Designing a nanobody against DsrE

The target is the sulfur reduction protein DsrE from Thermosulfurimonas: MRVWVVETPEAWDRLKSKLAELPREEKSEVILIKDQGVVRCPRCDPEPFRYLRQFVLDGGRLVICARSLARYGIPETRPPEFFERVPDGEVFLQELRSQGYRVESV

The starting nanobody, numbered sequentially along its chain, is: QVQLQESGGGLVQAGGSLRLSCAASGYTFSTYAMGWYRQAPGKEREFVAAINKFGRPLYADSVKGRFTISRDNAKNTVYLQMNSLKPEDTAVYYCAAYEGGSGEFGYWGQGTQVTVSS

This is the structural model for those sequences.
């Protein structure tokens, strides 16, 4: 079990590459968008969202930090509904660590 | 073999509501993402909504805030609650089932007509 953490705008391109390398099968990964990663709002750049929709359809969790959205002045409603909001991405990440998730920065 | 049967279509006035149902049989429903697509005359079939096996919904921008997809695994049924209907929503609505990792919806129902009068 692993969580991929997206903390910068540049990480989005690396995330796309990581998703493209995954086998075509059911997903159990968690993607967490936090800190400066939220400034590349998915609705503001719609073409990369095809891979994110596919990931969620295959069972993956796509999570975005509401505190980070607020910090950068982005309405919590702007990301698509298939993003799961959590109040604080760091608290969420620590919960996943306690459950044995391997944390990987993208 | 998966069999899908839609119901709940019909004629409704603009601003009205309609609830579509799709009953699945012949396979384990809980292993599928389920979706709704629609096709108006002379147009390509378009995505409306989907719900993954864990209950996470996805919506087309044109229906967001008006339509709600849900599933009841105990009844092997997926629903589409359609509120604030517009004439532009007029189409044949298709239920579809998606196997994880396949990249596409592989099983389709026969469709149910939804007509929204102005």

All structures and binding effects here are predictions from computer models, not measurements.

Step 1 makes two substitutions in the nanobody, L58N in CDR2 and G101K in CDR3. The starting design has no reliably modelled pose, so neither old residue has known contacts. Predicted binding is worse than that of the parent sequence, the best design so far. The variant has no reliable pose either, which leaves the cause open.

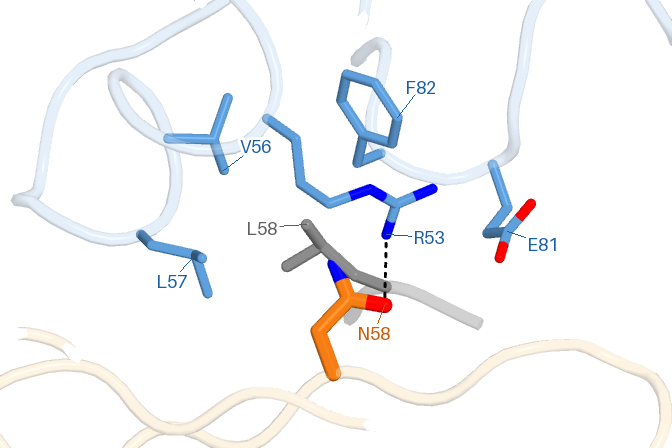
L58N near target R53, V56, L57, E81 and F82, with the old side chain in gray, the new one in orange and target residues in blue. Only one of the repeated predictions is pictured each time, with dashes for its possible hydrogen bonds; only those that persist from model to model count as bonds in the text.

Step 2 tries Y59L in CDR2 and S102L in CDR3, again with no known contacts to lose. Relative to the parent sequence, predicted affinity is lowered. The nanobody still doesn't settle on the target, and both substitutions are dropped.

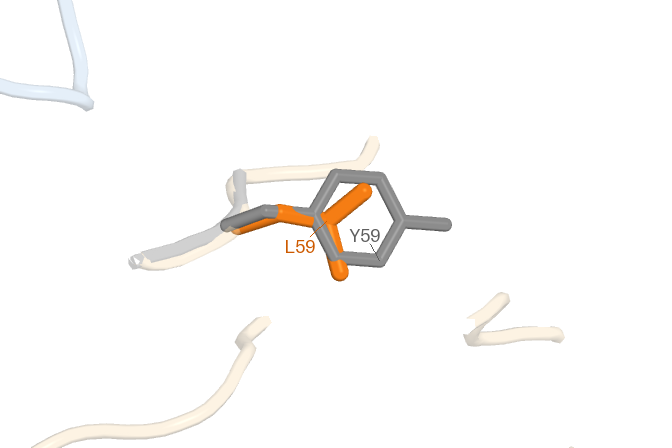
Y59L, with the old binder overlaid on the new pose and no target residue close enough to draw.

Step 3 pairs Y59P with G100N in CDR3, on the same unplaced starting design. The modelled complex is greatly stabilized, and this becomes the parent sequence. A clear pose emerges, with P59 resting against target E81 and N100 making no consistent contact. Proline restricts the backbone, as does replacing a glycine, so either substitution might help shape the loops for binding.

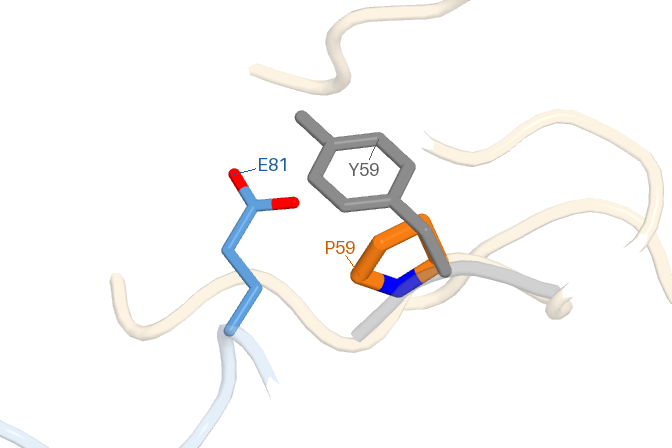
Y59P beside target E81.

Step 4 tests Y98F and S102D in CDR3. Y98 lies against target L57 and D58 and hydrogen bonds to target Q54 and D58, while S102 grazes target R24. Predicted binding is far worse than the parent's, and the pose becomes uncertain. Phenylalanine lacks the hydroxyl that tyrosine uses for hydrogen bonding, and aspartate adds negative charge near an acidic stretch of the target. Either could be responsible.

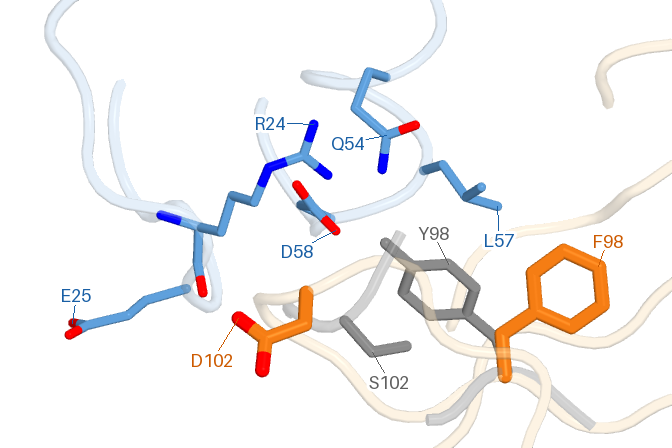
Y98F and S102D overlaid on the parent's pose, with target R24, E25, Q54, L57 and D58.

Step 5 brings R56Y and L58V to CDR2. R56 lies across target V56 and F82 and forms a salt bridge with target E84, while L58 nestles against target R53, V56 and F82. Predicted affinity falls sharply, with no dependable pose left. Tyrosine cannot replace the charge pairing, and the shorter valine may not reach the hydrophobic patch.

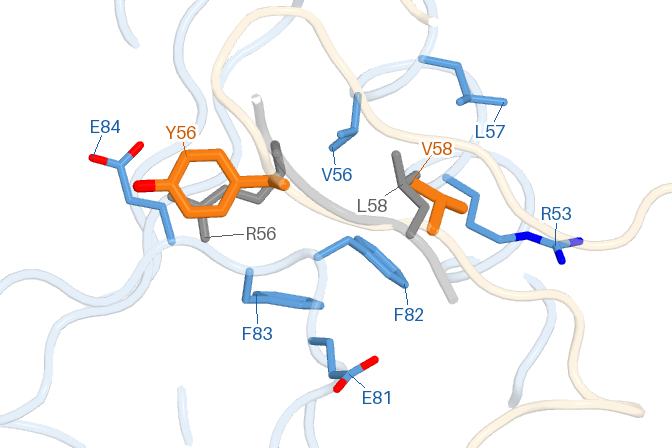
R56Y and L58V with target R53, V56, L57, F82 and E84.

Step 6 combines P59Y, which restores the original tyrosine, with E99V in CDR3. P59 touches target E81, and E99 has no regular partner. The pair strongly destabilizes the predicted complex, which loses its defined pose. This fits a structural role for the proline, although E99 could also matter to its own loop.

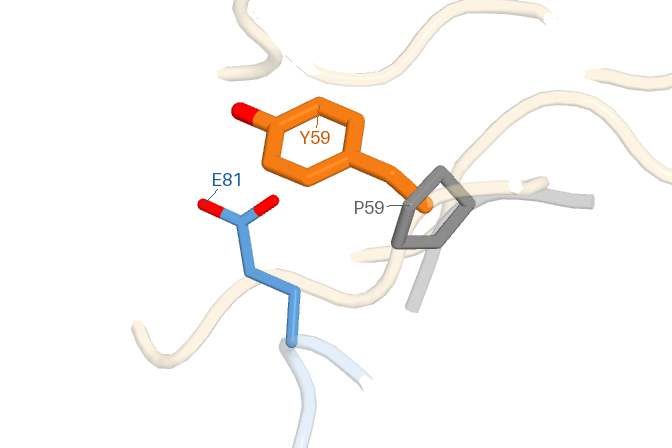
P59Y next to target E81.

Step 7 introduces A33Y in CDR1 and S102T. A33 only brushes target L57, as S102 does target R24. Binding is predicted to be much worse than the parent's, and the nanobody can no longer be placed reliably. A light contact need not mean spare room: tyrosine may crowd the space beside target L57, though the threonine cannot be ruled out.

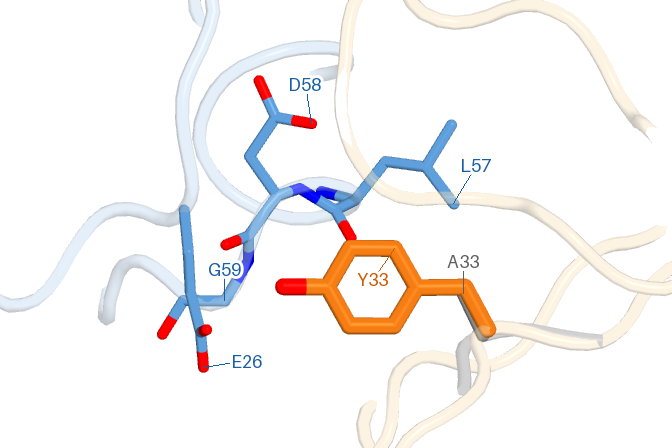
A33Y overlaid on the parent's pose, with target E26, L57, D58 and G59.

Step 8 makes T31R in CDR1 and N100M. Neither old residue has a lasting contact with the target. Predicted affinity is raised, and the variant becomes the parent sequence. M100 now lies along target E26 and D58, and the backbone of nanobody G101 gains a hydrogen bond to target Q54. R31 has no consistent partner, but its positive charge may suit the acidic surface. The gain belongs to the pair.

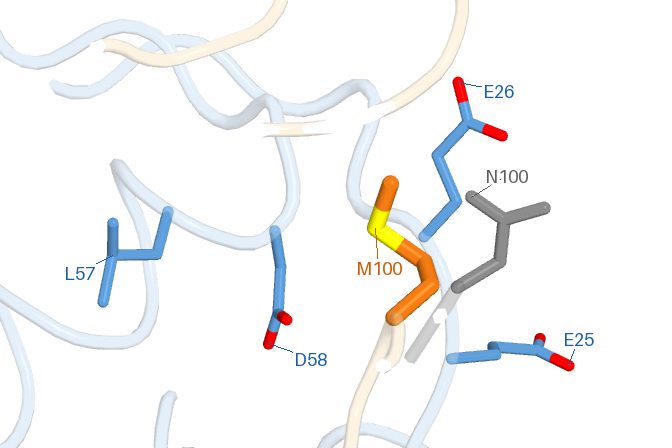
N100M with target E25, E26, L57 and D58.

Step 9 tries Y98W and G101Y. Y98 sits against target L57 and D58 and hydrogen bonds to the latter, while the G101 backbone bonds to target Q54 and D58. The modelled complex is heavily destabilized, and no clear pose survives. Tryptophan changes the ring's size and hydrogen bonding geometry, and a side chain at 101 may keep the backbone from approaching the target's helix.

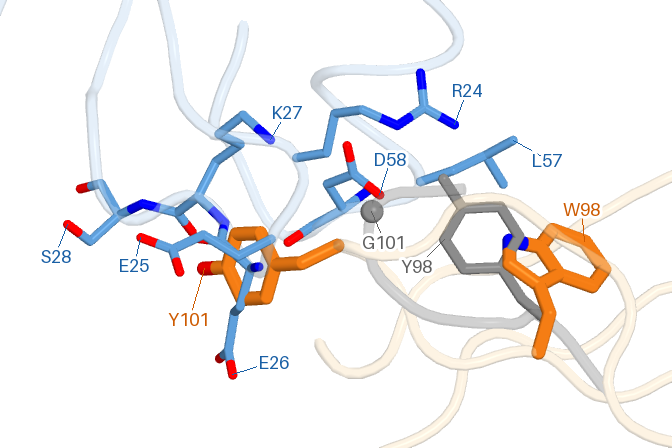
Y98W and G101Y overlaid on the parent's pose, with target R24, E25, E26, L57 and D58.

Step 10 pairs P57T in CDR2 with M100G. P57 contacts target E81, and M100 contacts target E26 and D58. Predicted binding is about on par with the parent sequence, which is kept. T57 hydrogen bonds to target E81, G100 only skims target E25, E26 and D58, and the bond from nanobody G101 to target Q54 disappears. The new bond may offset the losses, or both positions may simply be tolerant.

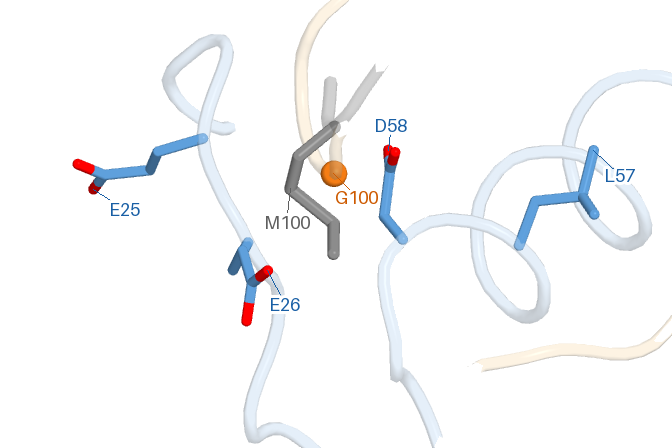
M100G with target E25, E26, L57 and D58.

Step 11 tests N52D and L58G in CDR2. N52 touches target V56 and hydrogen bonds to its backbone, while L58 covers target R53, V56, L57 and F82. Predicted affinity is greatly lowered, and the pose is no longer trustworthy. Aspartate cannot donate a hydrogen bond to a backbone carbonyl as asparagine can, and glycine removes the leucine's hydrophobic packing. Both are plausible causes.

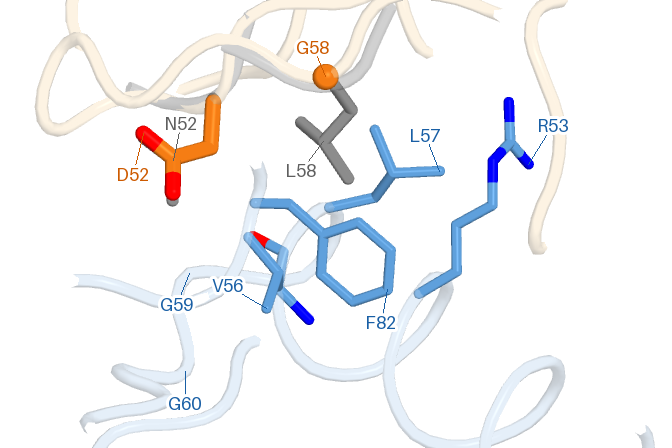
N52D and L58G overlaid on the parent's pose, with target R53, V56, L57, G59 and F82.

Step 12 replaces two prolines that rest on target E81, through P57T and P59Y. The predicted complex is destabilized, though it keeps a pose. Y59 still contacts target E81, while T57 just reaches target F82. The backbone bond to target Q54 passes from nanobody G101 to G103, N52 stops packing against target V56, and L58 leaves target L57. These scattered changes suggest that the prolines help position their neighbours.

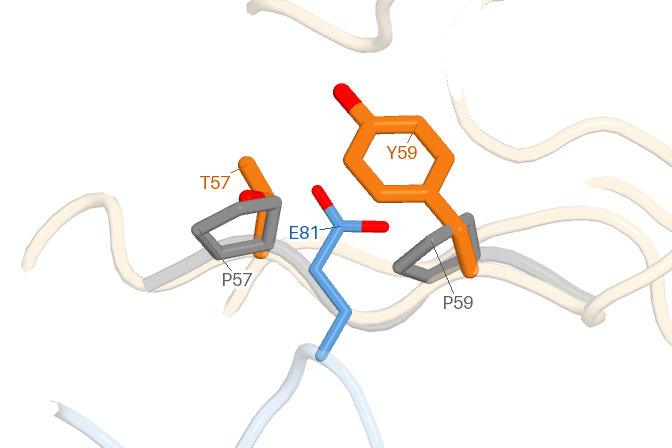
P57T and P59Y beside target E81.

Step 13 makes Y98S and G101N, altering the ring that lies on target L57 and D58 and the glycine that bonds to target Q54 and D58. Predicted binding is far poorer than the parent's, with no settled pose. Serine keeps a hydroxyl but probably cannot reach as far or pack as tyrosine does, and asparagine may disturb the loop's shape.

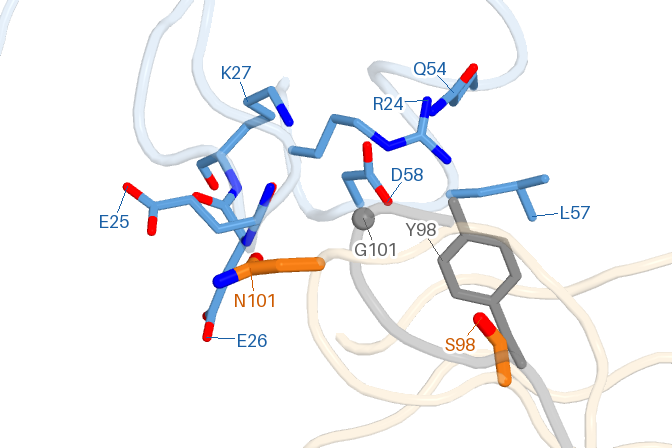
Y98S and G101N overlaid on the parent's pose, with target R24, E26, Q54, L57 and D58.

Step 14 combines G101N with A50D in CDR2. A50 lightly touches target L57, and G101 makes its backbone bonds to target Q54 and D58. Predicted affinity drops steeply. D50 forms a salt bridge with target R53, but the pose shifts and N101 merely grazes target R24. Nanobody F47 loses target R53, N52 loses its bond to target V56, and F54 loses target G59. The new charge pair apparently cannot make up for the disrupted fit.

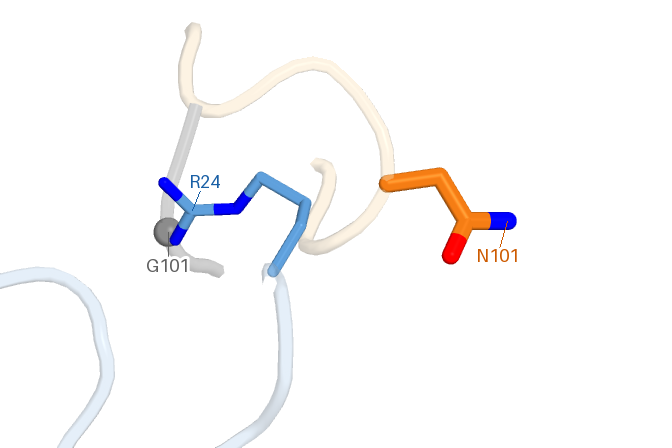
G101N near target R24, with the old binder overlaid on the new pose.

Step 15 tries Y98P and G101I, at the two residues that hydrogen bond to target D58. The computed complex is severely destabilized and has no credible pose. Proline offers neither the aromatic ring nor its hydroxyl, and branched isoleucine is poorly suited to backbone shapes that glycine allows. Their separate effects are unknown.

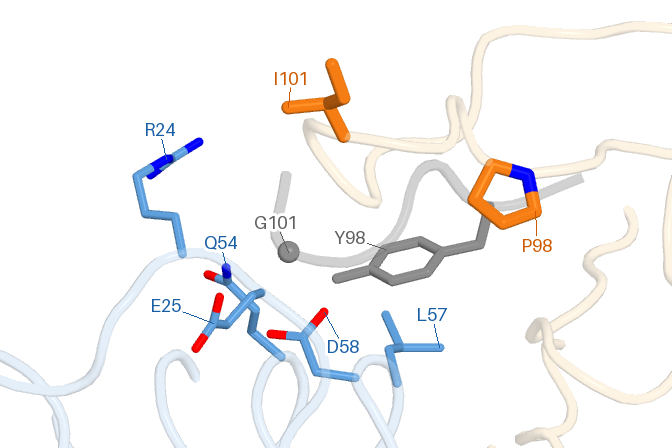
Y98P and G101I overlaid on the parent's pose, with target R24, E25, Q54, L57 and D58.

Step 16 introduces F54N in CDR2 and G106A in CDR3. F54 leans on target G59, and G106 has no stable contact. Predicted binding is better than that of the parent sequence, and both substitutions are kept. N54 hydrogen bonds to the backbone of target G59, where an exposed loop may suit a small polar group better than a ring. A106 stays out of contact but could contribute by stiffening CDR3.

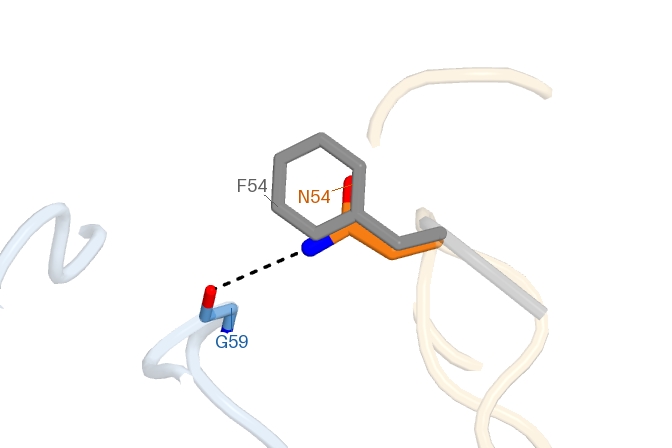
F54N beside target G59.

The best design overall carries T31R, F54N, Y59P, G100M and G106A. It has a confidently modelled interface and is predicted to bind far better than the start: QVQLQESGGGLVQAGGSLRLSCAASGYTFSRYAMGWYRQAPGKEREFVAAINKNGRPLPADSVKGRFTISRDNAKNTVYLQMNSLKPEDTAVYYCAAYEMGSGEFAYWGQGTQVTVSS

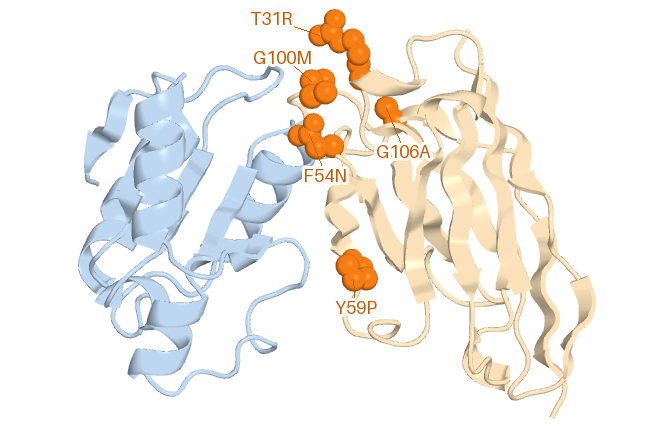
The whole final complex, with the target in pale blue, the nanobody in pale orange and side chains that differ from the start as orange spheres.

The predictions favor a binder that covers the target's R53 to D58 helix and its neighbouring loops. Nanobody L58 and F105 supply hydrophobic contact with target L57, L58 also reaches target V56 and F82, and framework F47 meets target R53. Tyrosine at 98 and glycine at 101 provide hydrogen bonds to target D58, with the glycine also bonding to target Q54. Asparagines at 52 and 54 suit the backbone of target V56 and G59.

Around this core, the models favor positive charge, with nanobody R31 and K53 pairing with target E26 and R56 with target E84. Proline is favored at 59, against target E81, while methionine at 100 fits the acidic loop but appears replaceable. Substitutions always came in pairs, so individual effects remain inferences. Still, the predictions argue against replacing Y98 or G101, shrinking L58, removing the charge at 56, adding bulk at 33, or placing aspartate at 50, 52 or 102.